Changing a nanobody against a Streptomyces LuxR-type domain

The target is an HTH luxR-type domain-containing protein from Streptomyces.

Target sequence: MGGCSPEAELTAREYQVLNHLGAGLTQRQVARRLEISPHTVDTYVKRIRKKIGPGNKAHLAQATFLQLL

Starting nanobody, numbered sequentially along the chain: QVQLQESGGGLVQAGGSLRLSCAASGSIFSILATGWYRQAPGKEREFVAGIYRGGRTAYADSVKGRFTISRDNDTVYLQMNSLKPEDTAVYYCAALVVSSPTTIRVFDYWGQGTQVTVSS

Computed backbone of the complex, before any changes:
Amino acid sequence: MGGCSPEAELTAREYQVLNHLGAGLTQRQVARRLEISPHTVDTYVKRIRKKIGPGNKAHLAQATFLQLL
Amino acid sequence: QVQLQESGGGLVQAGGSLRLSCAASGSIFSILATGWYRQAPGKEREFVAGIYRGGRTAYADSVKGRFTISRDNDTVYLQMNSLKPEDTAVYYCAALVVSSPTTIRVFDYWGQGTQVTVSS
């Protein structure tokens, strides 16, 4: 129960997107900040969720902070 | 290695209050978010509240207006007011952590849990 769950590796861009969302920016605001389209931000969000989301295994899958994204 | 130290659990009467604390220590590059989850007997673990490094918060619908998550430096708090017997559960602190500045590796760390029991 305690301890480290499986790790994931984010690209630099994915990390930027995650940090801005965590600071409270909307996806549209992130798109403006990073000078990319809102659809591109959505693509990054989907990638982040696959990497650090619930995954396909139950006992630690709900540990993700999907509720915060 | 990261350790999460929970405190503040206990037995309280319905309508009462408790404040849970979660302190993180160890070798970490950055904590992106800290949250509270709970698990009652016979139920799945559920999200309660979370706070991002940037200050954004989120709450489960069942606790909105009664629970408040906050952060003071290295410690995240969960203020639980107007407690109900339905809030009885083991409460777990969890953190989303980046452990390396050069490779953006993300980990979920969990505490051992603290029991909250609300009696009528």
């Amino acid at each position: 129960m305690g301890g480290c769950s499986p790790e994931a590796e984010l690209t630099a861009r994915e990390y930027q997107v995650l940090n801005h969302l965590g600071a409270g920016l909307t996806q549209r605001q992130v798109a403006r900040r990073l000078e990319i389209s809102p659809h591109t931000v959505d693509t990054y969000v989907k990638r982040i969720r696959k990497k650090i989301g619930p995954g396909n295994k139950a006992h630690l899958a709900q540990a993700t902070f999907l509720q915060l994204l | 290695q990261v350790q999460l130290q929970e405190s503040g659990g206990g037995l309280v009467q319905a309508g009462g209050s408790l404040r849970l604390s979660c302190a993180a220590s160890g070798s970490i590059f950055s904590i992106l978010a800290t949250g509270w989850y709970r698990q009652a007997p016979g139920k799945e673990r559920e999200f309660v509240a979370g706070i991002y490094r940037g200050g954004r918060t989120a709450y489960a619908d069942s606790v909105k207006g009664r629970f408040t998550i906050s952060r003071d430096n290295d410690t995240v708090y969960l203020q639980m007011n107007s407690l109900k017997p339905e809030d009885t559960a083991v409460y777990y602190c969890a953190a989303l952590v980046v452990s390396s500045p050069t490779t953006i590796r993300v980990f979920d760390y969990w505490g051992q849990g603290t029991q909250v029991t609300v009696s009528s």

All structures and effects on binding described here were predicted by computation rather than measured.

The first mutant had asparagine in place of Gly54, in the binder's CDR2. It was predicted to perform worse than the running best, then the starting design. Glycine had only grazed the target's Gly22 and Ala23. The mutant could not be placed reliably, so it is only a guess that this spot leaves little room for a side chain.

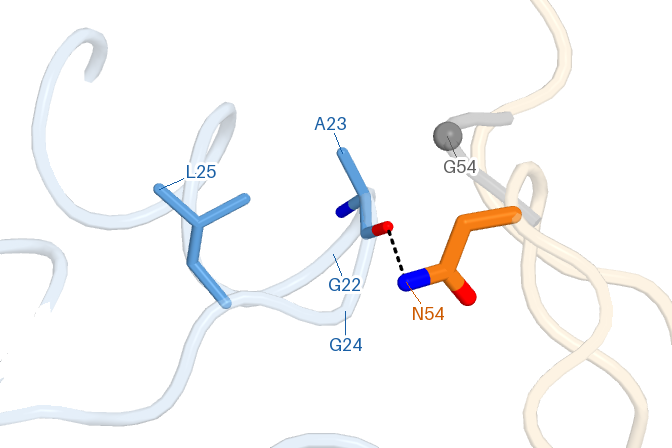
Asparagine in place of Gly54 near target Gly22 and Ala23, with the old side chain gray, the new one orange and target residues blue. Dashes in these pictures mark polar contacts in a single prediction; a bond that most other predictions lack is treated as absent in the text.

The next mutant combined arginine in place of Gly35 in CDR1, histidine in place of Gly50 in CDR2 and valine in place of Ile104 in CDR3. These changes were predicted to hurt binding. The glycines had lain near the target's Phe65 and Leu68, while Ile104 had packed on its Leu10 and Tyr15 and formed a backbone hydrogen bond with Leu10. No dependable pose emerged, but polar bulk near greasy residues and a shortened hydrophobic side chain were both plausible costs.

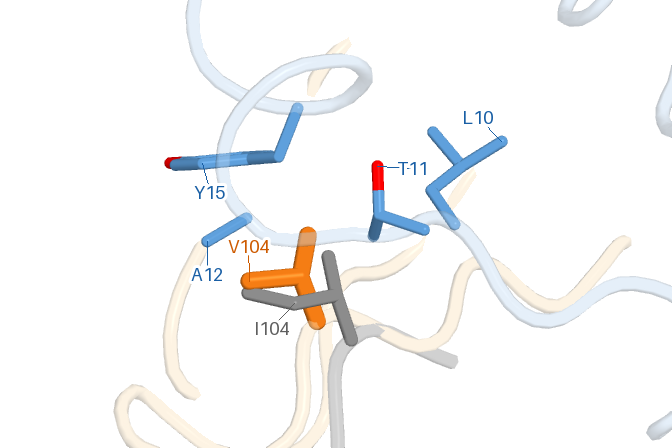
Valine in place of Ile104, with target Leu10 and Tyr15.

Tryptophan in place of Gly35, taken alone, moved predicted binding essentially nowhere. The large ring rested on the target's Gln62 and Phe65, and the binder's Ser30 and Arg56 gained hydrogen bonds. However, its Arg53, Leu96 and Val98 lost contacts with target Asn19, Phe65 and Tyr15, respectively. Gains and losses apparently cancelled, and the change was not kept.

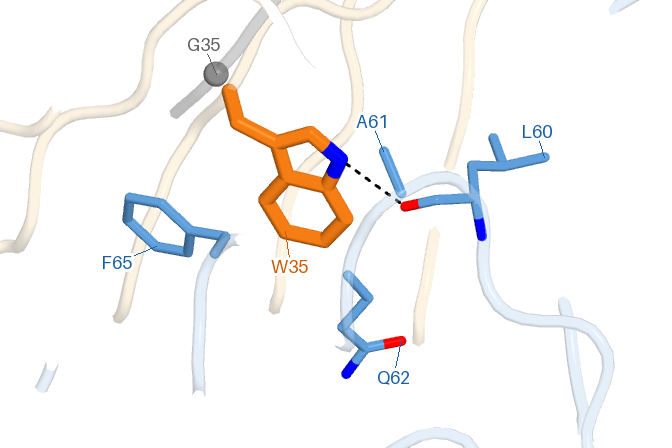
Tryptophan in place of Gly35, with target Gln62 and Phe65.

Lysine in place of Val106, in CDR3, made the nanobody a poorer predicted binder than the running best. Valine had packed against the target's Leu10 and Ile52 while its backbone paired with Ala8. The mutant's position was uncertain, but a charged group probably suited this hydrophobic patch badly, since burying a charge means stripping away its water.

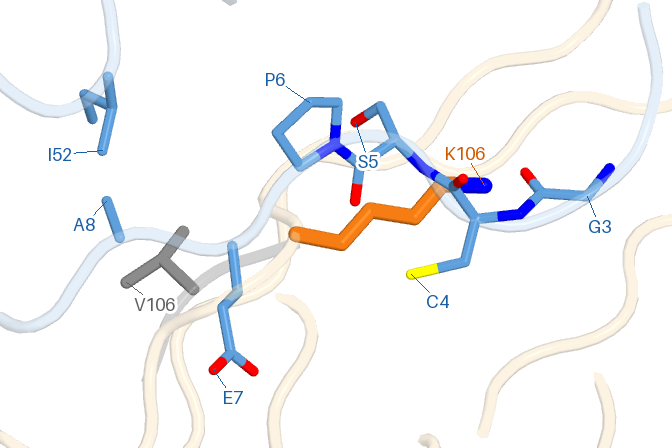
Lysine in place of Val106, laid onto the earlier design's pose, with target Ala8 and Ile52.

Lysine in place of Val106 was then joined by methionine in place of Arg105 and serine in place of Tyr109, all in CDR3. Relative to the running best, the predicted interaction was weaker. Methionine could not reproduce arginine's salt bridge to the target's Glu7, and Tyr109 had made no consistent contact. No convincing complex was modelled, and the lysine alone might have explained the loss.

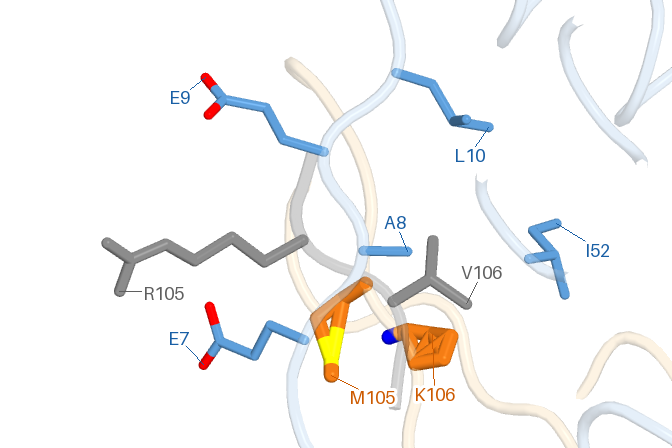
Lysine in place of Val106 and methionine in place of Arg105, with target Glu7, Leu10 and Ile52.

A binder with arginine in place of Gly50, threonine in place of Tyr52 and serine in place of Val98 was expected to bind less avidly than the running best. In CDR2, Tyr52 had covered the target's Leu21, Gly22, Leu68 and Leu69, and in CDR3, Val98 had touched its Tyr15. All three replacements put polar groups beside largely hydrophobic surface, a possible cause that could not be checked without a reliable pose.

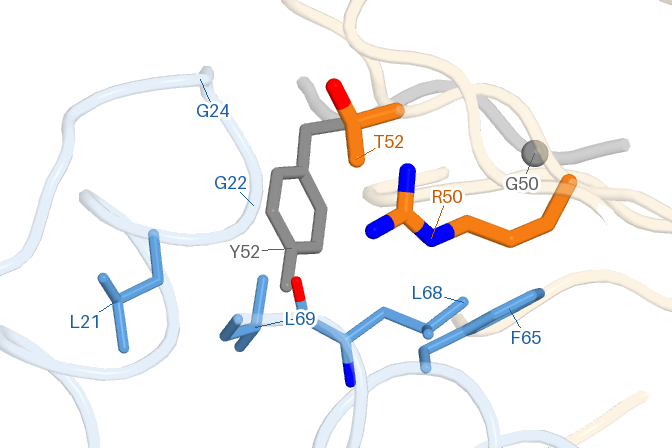
Threonine in place of Tyr52 and arginine in place of Gly50, with target Leu21, Leu68 and Leu69.

The mutant with tyrosine in place of Phe29, in CDR1, performed on par with the running best in the predictions. Either ring only brushed the target's Tyr15, so the added hydroxyl seemed to have little to do. The binder's Leu96 gained a contact with target Ala61, but the change was left behind.

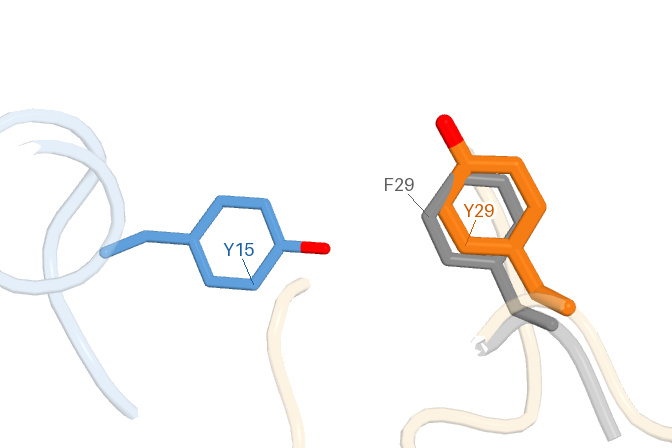
Tyrosine in place of Phe29, with target Tyr15.

Alanine in place of Gly50 was predicted to be neutral for binding. The new methyl group packed on the target's Phe65, as did the binder's Tyr37, and its Leu96 reached target Leu66, but its Val106 lost target Ile52. A small nonpolar group evidently fitted without net benefit, and glycine stayed.

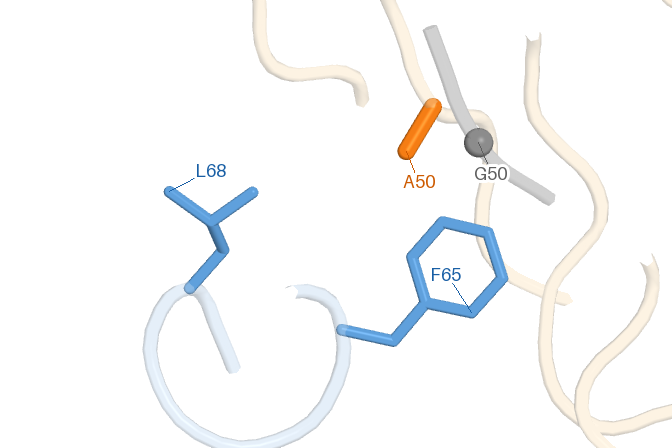
Alanine in place of Gly50, with target Phe65 and Leu68.

Together, glutamine in place of Leu32, glutamine in place of Arg53 and tyrosine in place of Arg56 pushed predicted binding downward. Leu32, in CDR1, had packed on the target's Tyr15 and Leu18. The two CDR2 arginines had hydrogen bonded to its Asn19 and the backbone of its Leu21. The mutant found no trustworthy placement, leaving it unclear which of these contacts mattered.

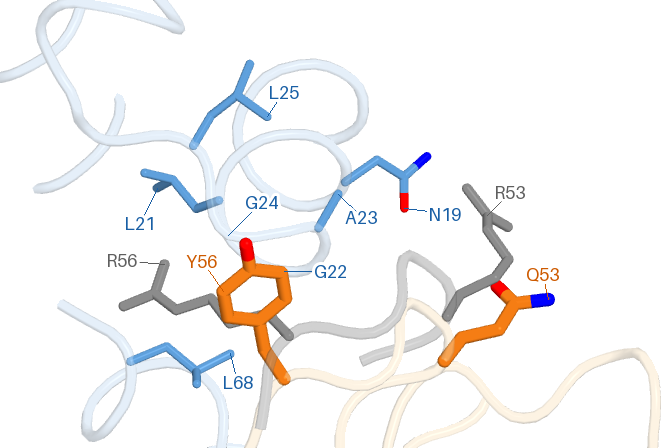
Tyrosine in place of Arg56 and glutamine in place of Arg53, with target Asn19, Leu21 and Gly24.

Another mutant carried tryptophan in place of Gly35, leucine in place of Tyr52 and threonine in place of Asp108. It was a better predicted binder and became the running best. In CDR3, aspartate had scarcely reached the target's Leu60, whereas threonine made backbone hydrogen bonds with its Ser5. Leucine packed on target Phe65 and Leu69, and tryptophan lightly touched Gln62. The binder's Arg53, Leu96 and Trp110 also gained contacts. Removing a charge may have let CDR3 lie along the target's N-terminal stretch, though no single change could be credited, and tryptophan alone had been neutral.

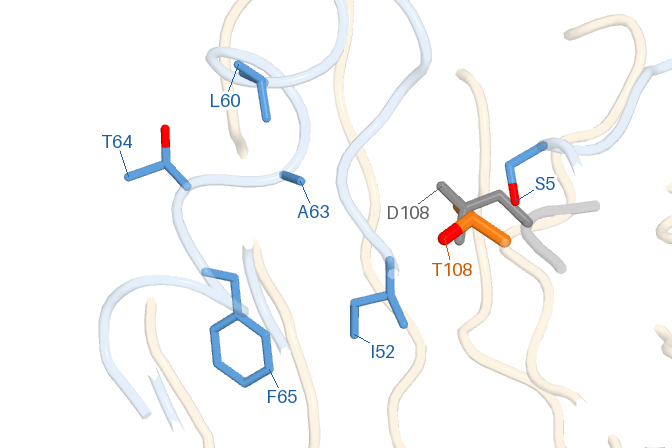
Threonine in place of Asp108, with target Ser5 and Leu60.

On this new background, phenylalanine in place of Ser100, in CDR3, made the predicted interaction neither stronger nor weaker. Serine had lacked a steady partner, while the ring packed on the target's Tyr15 and the binder's Thr103 gained a contact with target Glu9. The contacts did not explain why this brought no benefit, and the change was dropped.

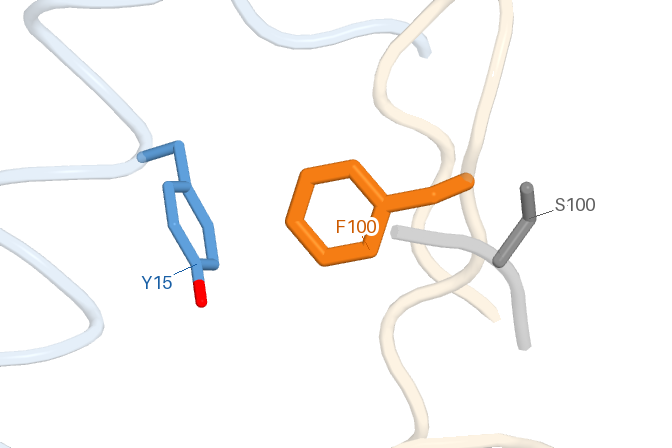
Phenylalanine in place of Ser100, with target Tyr15.

The binder with valine in place of Leu32, proline in place of Arg56 and valine in place of Ala58 was expected to bind more avidly than the running best, and all three changes were carried forward. Val32 preserved the contact with the target's Leu18. Proline packed on target Gly24, whose backbone had been hydrogen bonded to the arginine. Val58 reached both Phe65 and Leu68 of the target, where alanine had reached only Phe65. Fuller hydrophobic packing and a stiffer CDR2 may have contributed, but the changes were not tested separately.

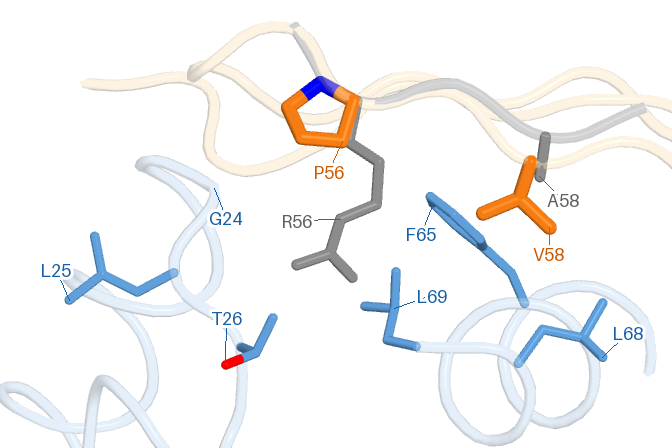
Proline in place of Arg56 and valine in place of Ala58, with target Gly24, Phe65 and Leu68.

The mutant with phenylalanine in place of Val32, glycine in place of Trp35 and glutamate in place of Thr108 was predicted to perform far worse than the running best. In that design, Trp35 had packed on the target's Ala61, Gln62 and Phe65, but glycine barely reached Phe65. The pose shifted, and glutamate traded threonine's bonds with target Ser5 for bonds to the backbone of Leu60, Ala61 and Gln62. Phe32 added target Gly22 and Leu69 to its contacts, while the binder's Leu96 lost target Leu18 and Ile52. The new contacts apparently could not repay those given up.

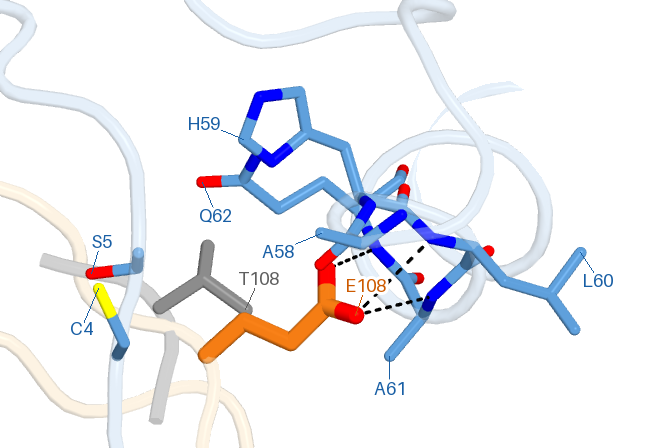
Glutamate in place of Thr108, with target Ser5, Leu60, Ala61 and Gln62.

Glycine in place of Trp35, leucine in place of Val106 and lysine in place of Phe107 were together predicted to hurt binding. Leucine kept the backbone bond to the target's Ala8 and extended its packing from Leu10 to Leu18 and Ile52. Lysine lay against target Cys4 and Glu7 without forming a salt bridge. Glycine made no lasting contact, and the binder's Leu52, Leu96 and Trp110 each lost one. The missing tryptophan was a plausible cause, though not an isolated one.

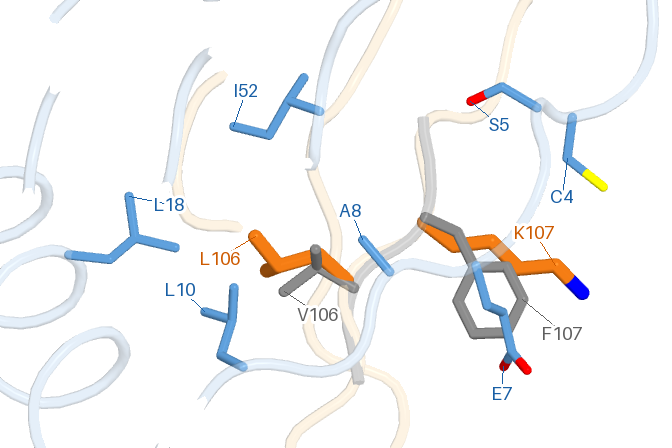
Leucine in place of Val106 and lysine in place of Phe107, with target Glu7, Leu10, Leu18 and Ile52.

Combining glycine in place of Trp35, lysine in place of Pro56 and tyrosine in place of Phe107 drove predicted binding sharply downward. The old residues had packed, respectively, on the target's helix around Gln62, its Gly24 and its Glu7, and the mutant could not be positioned with confidence. All three mutants that removed Trp35 thus fared worse, suggesting that it mattered on this background, although each carried other changes.

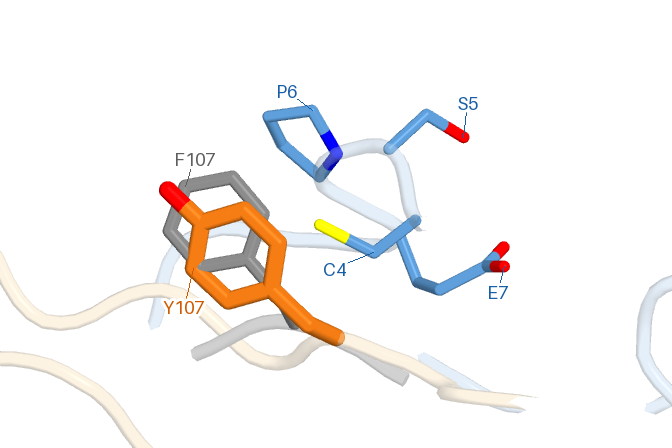
Tyrosine in place of Phe107, with target Pro6 and Glu7.

Alanine in place of Phe107, on its own, made a better predicted binder and was adopted into the running best. Alanine still packed on the target's Glu7. The binder's Ser99 gained a hydrogen bond to that glutamate, its Val106 packed on target Ala8, and its Leu96 on target Phe65. The aromatic ring was a poor match for an acidic neighbour, it seemed, and removing it may have let CDR3 settle closer.

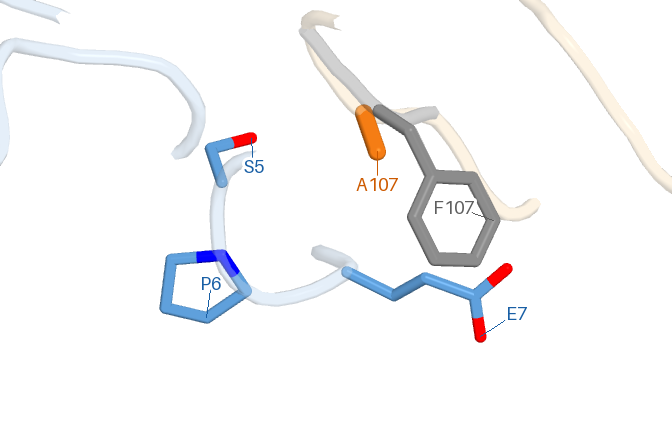
Alanine in place of Phe107, with target Ser5, Pro6 and Glu7.

Isoleucine in place of Val98, arginine in place of Ser99 and aspartate in place of Thr103, all in CDR3, made the predicted interaction weaker than that of the running best. Isoleucine kept the contact with the target's Tyr15, and arginine turned serine's hydrogen bond with Glu7 into a salt bridge. Aspartate lost threonine's light contact with target Glu9 and Leu10, possibly through repulsion by Glu9, and the binder's Val106 lost its packing on target Ala8. An added salt bridge was not enough to save this combination.

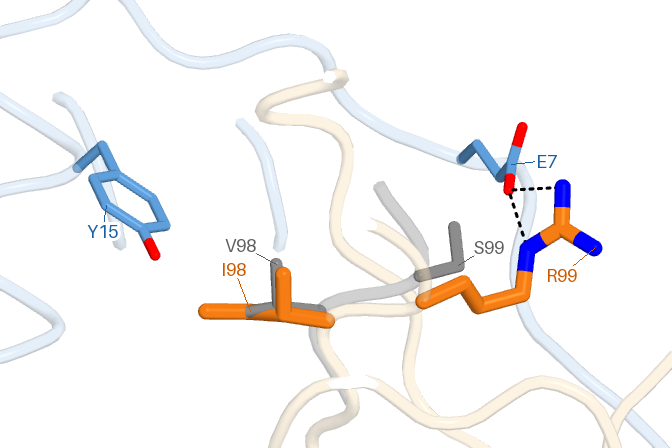
Isoleucine in place of Val98 and arginine in place of Ser99, with target Glu7 and Tyr15.

The best design overall was therefore the mutant that introduced Ala107, which also carried Val32, Trp35, Leu52, Pro56, Val58 and Thr108. It was predicted to bind far better than the starting nanobody, with moderate confidence in the modelled interface.

Final sequence: QVQLQESGGGLVQAGGSLRLSCAASGSIFSIVATWWYRQAPGKEREFVAGILRGGPTVYADSVKGRFTISRDNDTVYLQMNSLKPEDTAVYYCAALVVSSPTTIRVATYWGQGTQVTVSS

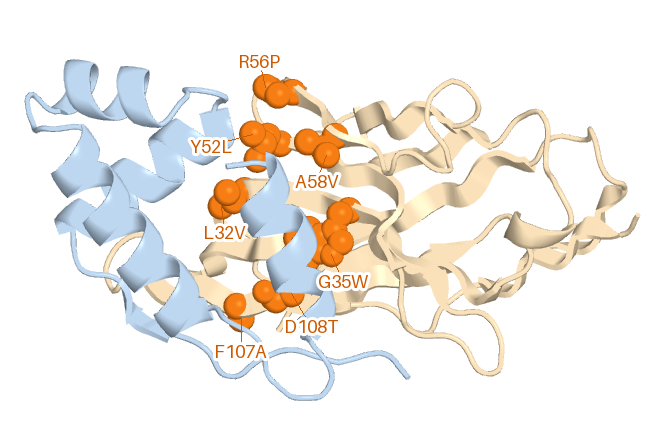
The final complex, with the target pale blue, the binder pale orange and side chains that differ from the start as orange spheres.

For this target, the predictions favor a binder whose CDR3 and adjoining framework run along the target's N-terminal stretch, with Ile104, Val106, Thr108 and Trp110 making backbone hydrogen bonds to target Leu10, Ala8, Ser5 and Gly3. Along that stretch they favor hydrophobic side chains at binder positions 104 and 106, a small one at 107 and an uncharged one at 108, with Arg105 and Ser99 meeting the target's Glu7.

Against the helices, the preferred model used aliphatic side chains: the binder's Val32, Leu96 and Val98 covered target Tyr15, Leu18, Ile52 and Phe65, and its Leu52 and Val58 covered target Leu68. The binder's Trp35 lay against target Ala61 and Thr64, its Arg53 bonded to target Asn19, and its Gly54 and Pro56 fitted the turn around target Gly22 and Gly24.

The clearest things to avoid, each tested alone, were lysine at binder position 106, asparagine at 54 and phenylalanine at 107. With less certainty, the predictions also disfavor removing Trp35 from the improved design, or placing acidic residues at 103 and 108 or large polar ones at 50.